An antibody binding this site on a polyketide cyclase from Actinomycetota must accommodate two kinds of chemistry at once. Tryptophan and aliphatic side chains offer surface to bury, while nearby charges and backbone amides are costly to strip of water unless they find new partners.

Target sequence: MARYVTTIPSSKTPAEAFAYMADLRNFSEWDRNIIKVEQIEGNGPGLNTVFDITVRGMGGKPSVLRYKTVEFDEHTNILVKGRNTLFTSIDRVTVVPTATGCDVTYDAILTANWIVAPMNLVLGAVFNKVGNAATKGLRRVLA

Starting antibody Fv: VH: QITLKESGPTLVKPTQTLTLTCTFSGFSLSDGQVVDSWIRQPPGKALEWLALILFFDSKYNNPSLKSRLTVTKDTSKNQVVLTMTNMDPVDTATYYCARMSANDPFLYWGQGTLVTVSS VL: DIQMTQSPSSLSTSVGDRVTITCRASQGIDEDLAWYQQKPGKAPKLLIYEATNLLSGVASRFSGSGSGTDFTFTISSLQPEDVATYFCQQDDSPPITFGQGTKLEIK

Modelled complex:
């Protein structure tokens, strides 16, 4: 598996930053690896809502993961679990108030499922590159 | 449009080696995050997964048969090849090739080829 | 190996009836379950993936539910063309395994 953790200071209120991050349809605005996001179940963000996220795969071929919001603590915490046949993703967004706004932590885990388990040996380098680009995007949208 | 077709012998004697070829059309073996598998079905019985080969050439064989199975691919011919040694009458089955992708477990199947193992 | 046990092994019912088939995994497989239809002499046809997701182009009378170890496949109103064998498949853990199937017939 591969894990990427980044914390972004934001001048937004905890509520504003949370609302932006809780809506997975906004993810393509800051993560250039995301081609599109489509809501499959529910209306807007919330517990048990489902989104299909199309990402650039290795070799540039698109891959879709189906994400379900499995924890939703308004203004503080979202946990989403994404999966398809080959990969599992577990992403946590945490929002903590600060004197000048909030700190937003994005904690992402990507695991190659057993069918493609040897890929877990190389995911770290690829995932760090994607995570570094995502951090730059997050700094921009959360400023 | 993706199609798969199995080819090879339909009659094999006990102890012989079976070689089956799966030929893909409408998709290159080098182009995607795909997994190609061989699956068999004895007459009137459940499907049994035999082996798979990944787009980056890693392989898994069903442990119950692992020493008998070899899977290879030839991307220039869009072919995946199964070799199964020491055939026995209990190996009589319809043999399928099938493809899964990131979003779709075994969406694409060949038509299957019946292989009979008898004297 | 994860054993997939289907129930019933066969079922005979009337056009328009609701059909329910169950699949039980010998250990938890989350939602890593697919349902297939197979007609005599044909390759399996995928209907449902990840326990509940109907494949595009498959009739809306087919559905799936469940997670963990207990899964259900439903045909809301049986049609004549639905006569086939139905089986589940897990890909949570190697080896990939299939249920023995449920043969569905019309009275």
């Amino acid at each position: 598996m591969a894990r990427y953790v980044t914390t972004i200071p934001s001048s937004k209120t905890p509520a504003e930053a949370f609302a932006y991050m809780a809506d997975l349809r906004n993810f393509s605005e800051w993560d250039r690896n995301i081609i599109k996001v489509e809501q499959i179940e529910g209306n807007g963000p919330g517990l048990n809502t489902v989104f299909d996220i199309t990402v650039r795969g290795m070799g540039g071929k698109p891959s879709v993961l189906r994400y379900k919001t499995v924890e939703f603590d308004e203004h503080t915490n979202i946990l989403v679990k994404g999966r398809n046949t080959l990969f599992t993703s577990i992403d946590r967004v945490t929002v903590v108030p600060t004197a000048t706004g909030c700190d937003v932590t994005y904690d992402a885990i990507l695991t190659a499922n057993w069918i493609v388990a040897p890929m877990n040996l190389v995911l770290g380098a690829v995932f760090n590159k994607v995570g570094n680009a995502a951090t730059k995007g997050l700094r921009r949208v959360l400023a | 449009q993706i199609t798969l077709k199995e080819s090879g012998p339909t009659l094999v004697k006990p102890t012989q080696t079976l070689t089956l070829t799966c030929t893909f059309s409408g998709f290159s073996l080098s182009d995607g995050q795909v997994v190609d598998s061989w699956i068999r079905q004895p007459p009137g019985k459940a499907l049994e997964w035999l082996a798979l080969i990944l787009f980056f050439d890693s392989k898994y064989n069903n442990p119950s048969l692992k020493s008998r199975l070899t899977v290879t691919k030839d991307t220039s011919k869009n072919q995946v090849v199964l070799t199964m040694t020491n055939m026995d009458p209990v190996d009589t089955a319809t043999y399928y090739c099938a493809r899964m992708s990131a979003n779709d477990p075994f969406l694409y199947w060949g038509q299957g080829t019946l292989v009979t193992v008898s004297s | 190996d994860i054993q997939m046990t289907q129930s019933p092994s066969s079922l005979s019912t009337s056009v328009g009836d609701r059909v329910t088939i169950t699949c039980r995994a010998s250990q938890g497989i989350d939602e890593d379950l697919a349902w297939y239809q197979q007609k005599p002499g044909k390759a399996p046809k995928l209907l449902i993936y990840e326990a509940t997701n109907l494949l595009s182009g498959v009739a809306s009378r087919f559905s799936g539910s469940g997670s963990g170890t207990d899964f259900t496949f439903t045909i809301s109103s049986l049609q004549p063309e639905d006569v086939a064998t139905y089986f589940c498949q897990q890909d949570d853990s190697p080896p990939i395994t299939f249920g023995q199937g449920t043969k569905l017939e019309i009275k």

All structures and outcomes here come from computation, not from measurement. Binder residues carry the prefix HC (heavy chain) or LC (light chain), and unprefixed residues belong to the target. Numbering is sequential along each chain.

In the starting model, HC L52, LC P94 and LC I96 surround W114, while HC L54, HC F55 and HC F56 cover parts of the stretch from I115 to M119. HC A102 hydrogen-bonds with the backbone of T85, and LC D32 forms a salt bridge with R83. Each mutant is compared with the parent sequence, meaning the best design up to that point.

The HC N103Y mutant's affinity for the target is estimated to be lower than that of the parent sequence. The asparagine, in CDR-H3, rests against V64. Tyrosine is much larger and may be hard to fit in this setting, but the mutant cannot be placed reliably enough to show a cause.

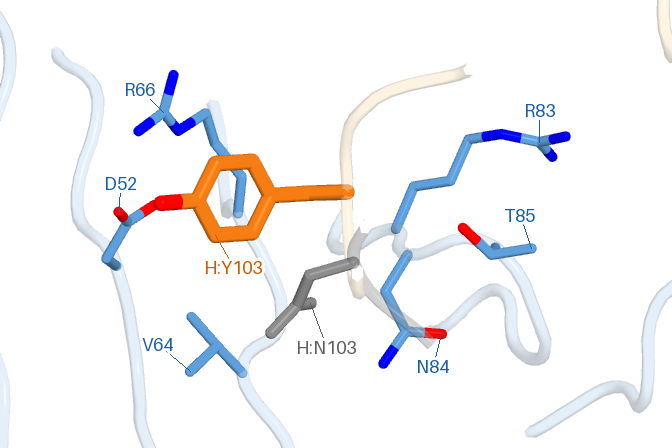
HC N103Y near V64, R66 and N84, with the old side chain in gray, the new one in orange and target residues in blue. Only one of the repeated predictions is pictured each time, with dashes for its possible hydrogen bonds; only those that persist from model to model count as bonds in the text.

HC D31Y/G32D, within CDR-H1, is predicted to have a neutral influence on binding. Both original residues only graze K61, so there may be little to lose. The mutant's binding geometry is uncertain, and the parent sequence is kept.

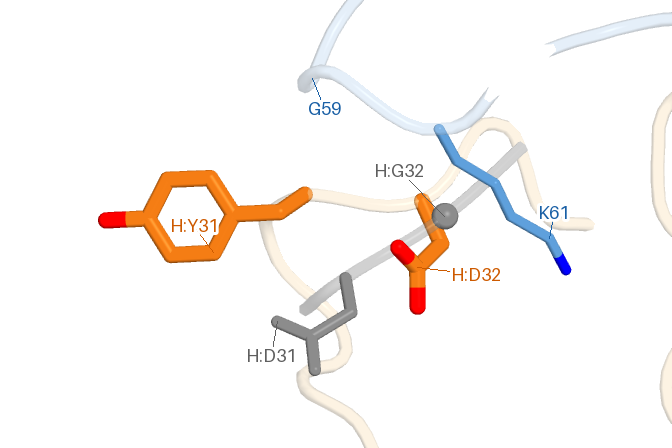
HC D31Y/G32D beside target residues G59 and K61.

Seemingly, the LC P94M mutant's computed affinity is lower than that of the parent sequence. This CDR-L3 proline lies against W114. No dependable pose emerges for methionine, but a flexible chain plausibly substitutes poorly for a ring that both stiffens the loop and meets the indole.

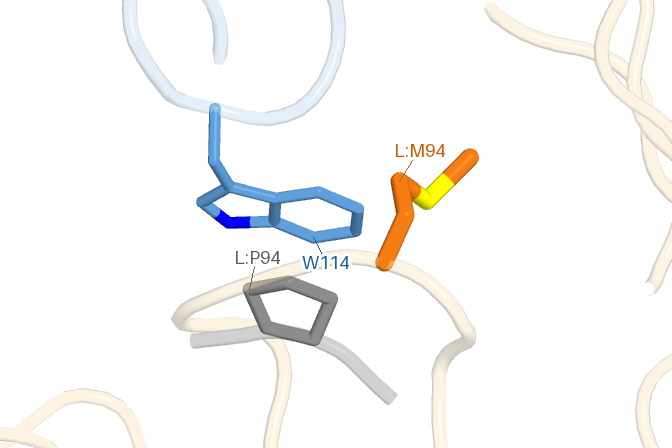
LC P94M beside target residue W114.

Affinity is also estimated to fall with LC P94T. Threonine is closer to proline in size, which suggests that bulk alone is not the issue beside W114. Its contacts are likewise unresolved, and proline stays.

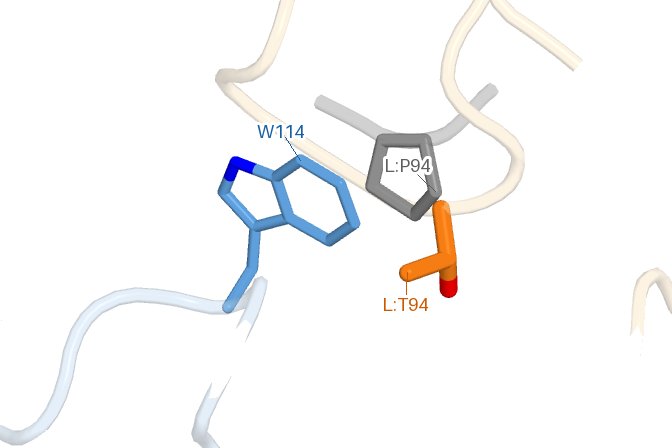
LC P94T beside target residue W114.

HC V35A/LC P94R is predicted to disfavor binding. One mutation trims a CDR-H1 valine that touches I115, and the other puts a long, charged side chain in place of the proline at W114. Without a trustworthy pose the effects remain unclear, although the result agrees with the other replacements of this proline.

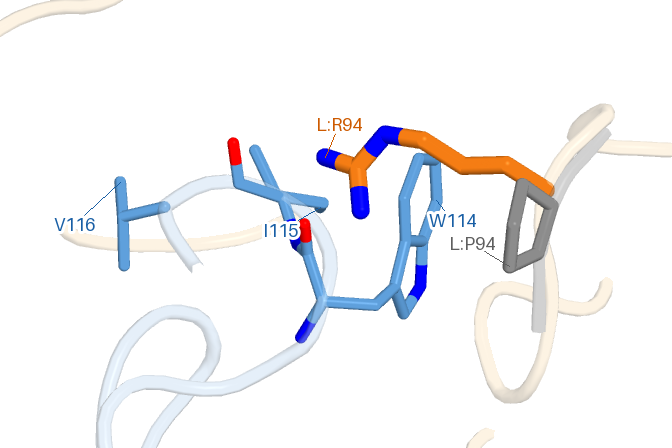
LC P94R with W114, I115 and V116, the mutant superimposed on the parent's pose.

The modelled affinity of HC L52W/LC D32L appears lower than that of the parent sequence. Tryptophan may crowd the space where the CDR-H2 leucine meets W114, and leucine in CDR-L1 cannot keep the aspartate's salt bridge to R83. Either could be responsible, and the predicted complex is too uncertain to decide. The starting design remains the parent sequence.

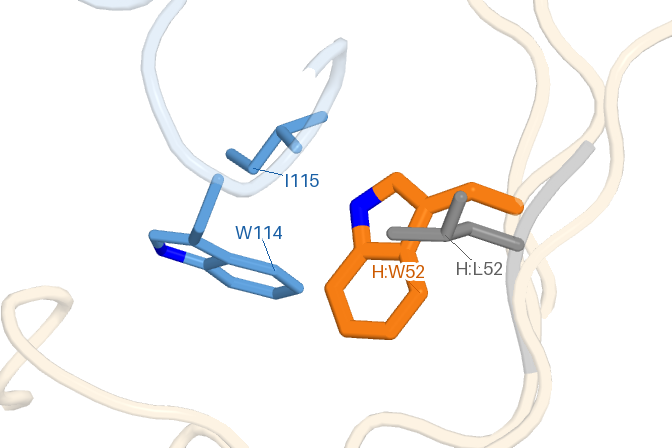
HC L52W with W114 and I115, the mutant superimposed on the parent's pose.

The HC S101D/LC D91R mutant's affinity is estimated to be higher than that of the parent sequence. LC R91 keeps the backbone hydrogen bond to W114, and its longer side chain reaches T85, packing against it and forming a hydrogen bond. In CDR-H3, HC D101 bonds to T85 through its backbone, where serine scarcely made contact. Elsewhere, HC Y60 meets W114 and HC F55 leaves M119. Fuller engagement of T85 probably accounts for the gain, and both mutations are carried forward.

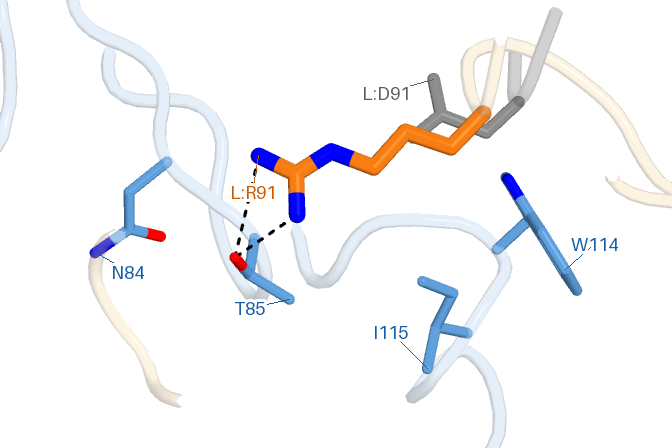
LC D91R with target residues N84, T85, W114 and I115.

HC S58Y/N103F favors binding in the prediction, and both mutations join the parent sequence. In CDR-H2, a serine that only brushed P118 becomes a tyrosine that covers I115, V116 and P118 and hydrogen-bonds to the I115 backbone. HC F103 gives up the asparagine's hydrogen bond to the V64 backbone but spreads across V64, L65, R66 and N84. Both rings plausibly bury more surface, though their shares cannot be separated. The contrast with HC N103Y could reflect either tyrosine's hydroxyl or the different surrounding sequence.

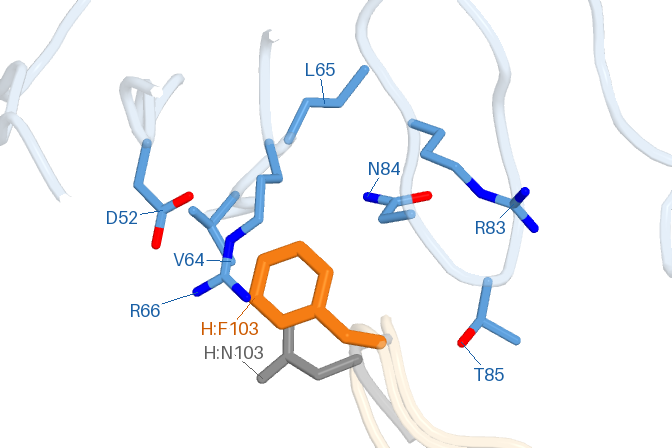
HC N103F with V64, L65, R66 and N84, the earlier binder superimposed on the new pose.

The reversion LC R91D seems to have a lower predicted affinity than the parent sequence. Aspartate preserves the backbone bond to W114 but loses the hydrogen bond to T85, and HC S30 loses a bond to K61. This single mutation isolates the value of the arginine, which is retained. Its reach to T85 apparently outweighs any repulsion from the nearby positive charge of R83.

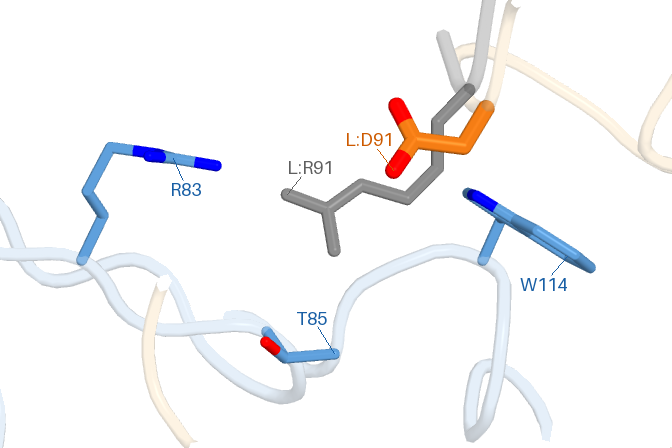
LC R91D with target residues R83, T85 and W114.

For HC S30Y/F103D, affinity is estimated to be far lower than that of the parent sequence. The CDR-H1 serine's hydrogen bond to K61 disappears, and tyrosine finds no lasting partner. HC D103 bonds to the V64 backbone but gives up the phenyl ring's broad packing, while HC Q33 loses its hold on S63 and V64. A small charged group is probably a poor exchange for that ring, although either mutation may contribute.

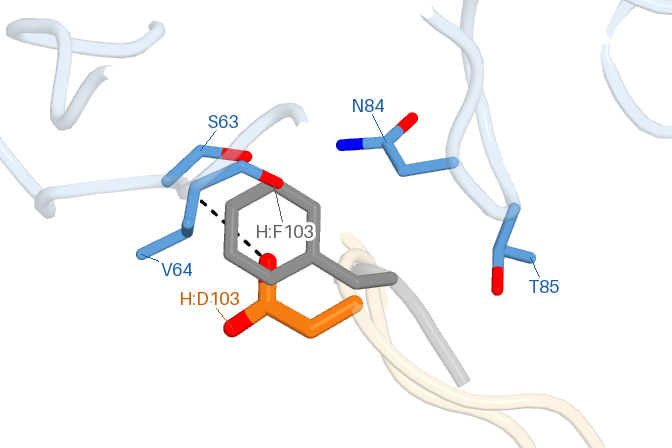
HC F103D with S63, V64, N84 and T85, the earlier binder superimposed on the new pose.

HC L52Y, within CDR-H2, is predicted to disfavor binding strongly. Tyrosine keeps the leucine's contacts with W114 and I115 and even adds a hydrogen bond to the I115 backbone. However, HC Y58 loses both its bond and its packing at I115, and HC S30 releases K61. The two tyrosines may compete for one site, so that a new contact comes at a neighbor's expense. Leucine is kept.

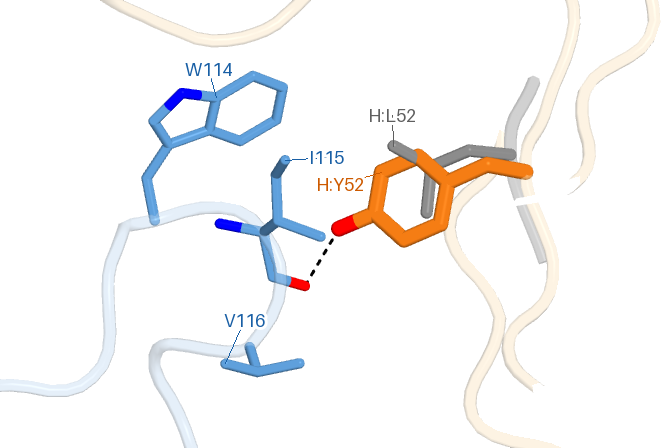
HC L52Y with target residues W114, I115 and V116.

Seemingly, the HC D104Y mutant's computed affinity is higher than that of the parent sequence, and the mutation is carried forward. Aspartate and tyrosine alike hardly reach T85 from this CDR-H3 position. Nearby, HC M100 gains packing against T85 while HC D101 loses its backbone bond to it. These contacts do not explain the gain, which might arise indirectly from altered loop shape or the removal of a charge.

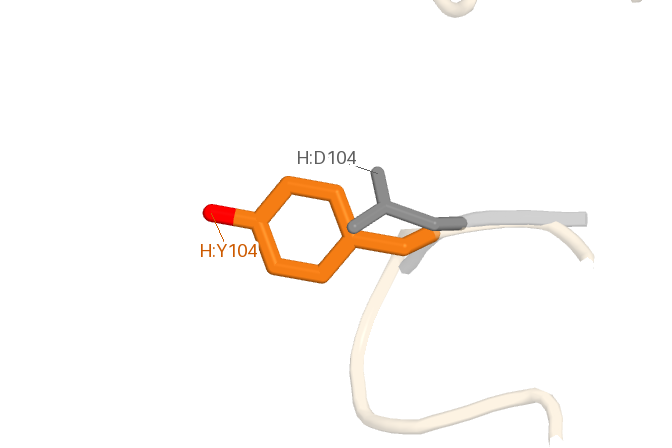
HC D104Y, with no target residue close enough to be drawn.

The HC Q33S/F55Y mutant's affinity is estimated to fall below that of the parent sequence. The CDR-H1 glutamine lies against S63 and bonds to the V64 backbone, whereas serine bonds to S63 and N84 and touches L86. HC Y55 stays against K61 but trades packing on M58 for a bond to its backbone. Meanwhile, HC L52 loses W114, HC M100 loses T85 and LC Y49 loses its bond to R66. The new polar contacts apparently do not repay these losses, and neither mutation is kept.

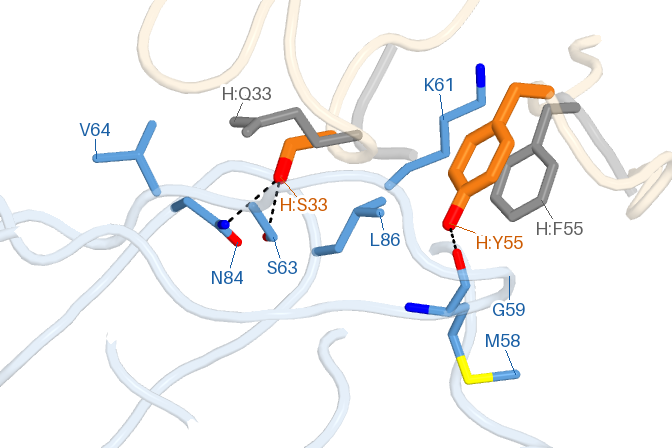
HC Q33S/F55Y with M58, K61, S63, V64, N84 and L86.

HC F56S/Y58S is predicted to disfavor binding by a wide margin. In the parent sequence, HC F56 rests on M58, while HC Y58 covers I115, V116 and P118 and bonds to the I115 backbone. Neither serine holds a steady contact. The result suggests that CDR-H2 needs this aromatic surface, without showing which ring matters more, and both rings stay.

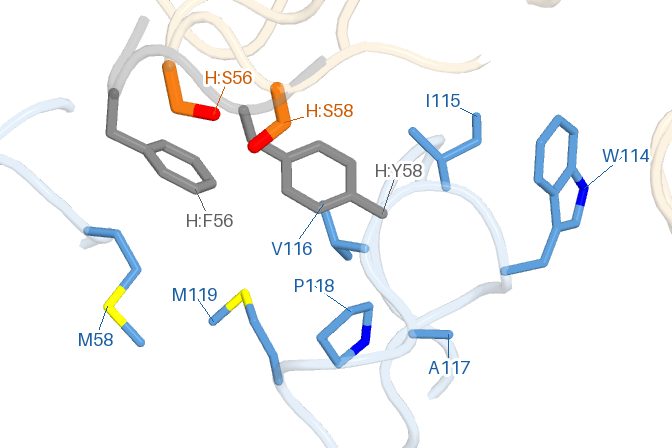
HC F56S/Y58S with target residues M58, I115, V116 and P118.

Compared with the parent sequence, HC Q33L/F103L appears to have a lower modelled affinity. HC L33 touches L86 but cannot supply the glutamine's side-chain hydrogen bonding at V64. HC L103 reaches only V64, whereas phenylalanine here spans D52, V64, R66 and N84. Contacts from CDR-H2 to M58, K61 and L86 also give way to others. Hydrophobicity alone seems insufficient for this pair of positions, and the parent sequence stands.

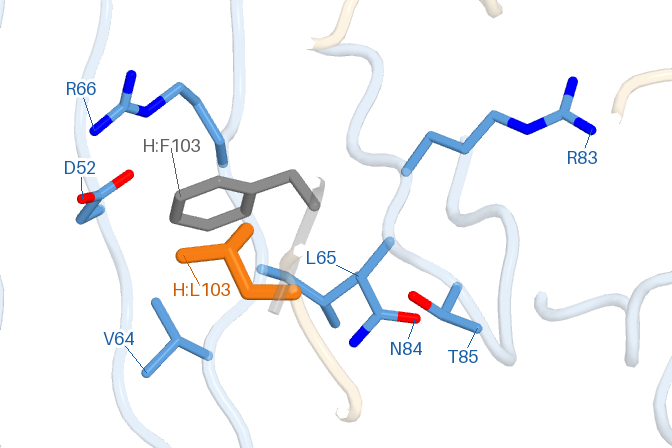
HC F103L with target residues D52, V64, R66 and N84.

The best design overall combines HC S58Y/S101D/N103F/D104Y with LC D91R. It is predicted to bind far better than the start, and its interface is modelled with confidence.

Final sequence: VH: QITLKESGPTLVKPTQTLTLTCTFSGFSLSDGQVVDSWIRQPPGKALEWLALILFFDYKYNNPSLKSRLTVTKDTSKNQVVLTMTNMDPVDTATYYCARMDAFYPFLYWGQGTLVTVSS VL: DIQMTQSPSSLSTSVGDRVTITCRASQGIDEDLAWYQQKPGKAPKLLIYEATNLLSGVASRFSGSGSGTDFTFTISSLQPEDVATYFCQQRDSPPITFGQGTKLEIK

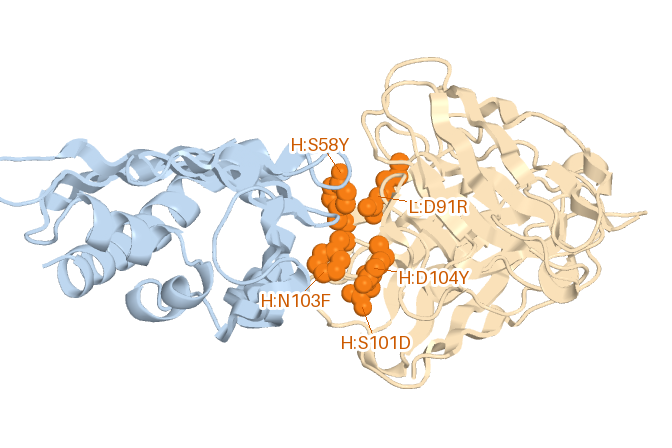
The final complex, with the target in pale blue, the binder in pale orange and side chains that differ from the start as orange spheres.

The predictions favor a binder that surrounds W114 with compact nonpolar residues at HC L52, LC P94 and LC I96, supported by the ring of HC Y60. At T85 they favor the long hydrogen-bond donor LC R91, alongside backbone pairing from HC A102. Aromatic side chains suit the flanking surfaces: HC Y58 over I115, V116 and P118, HC F103 across V64, R66 and N84, and HC F55 and HC F56 at M58. HC Q33 adds a polar link to the V64 backbone. Support for these flanking choices comes from paired mutations, whereas tyrosine is favored over aspartate at HC 104 on its own, despite making little contact.

The predictions argue against replacing LC P94, putting a large ring at HC 52, returning LC 91 to aspartate, or exchanging the contacting aromatics for smaller side chains. They also give little reason to add a hydrogen bond where it displaces established packing.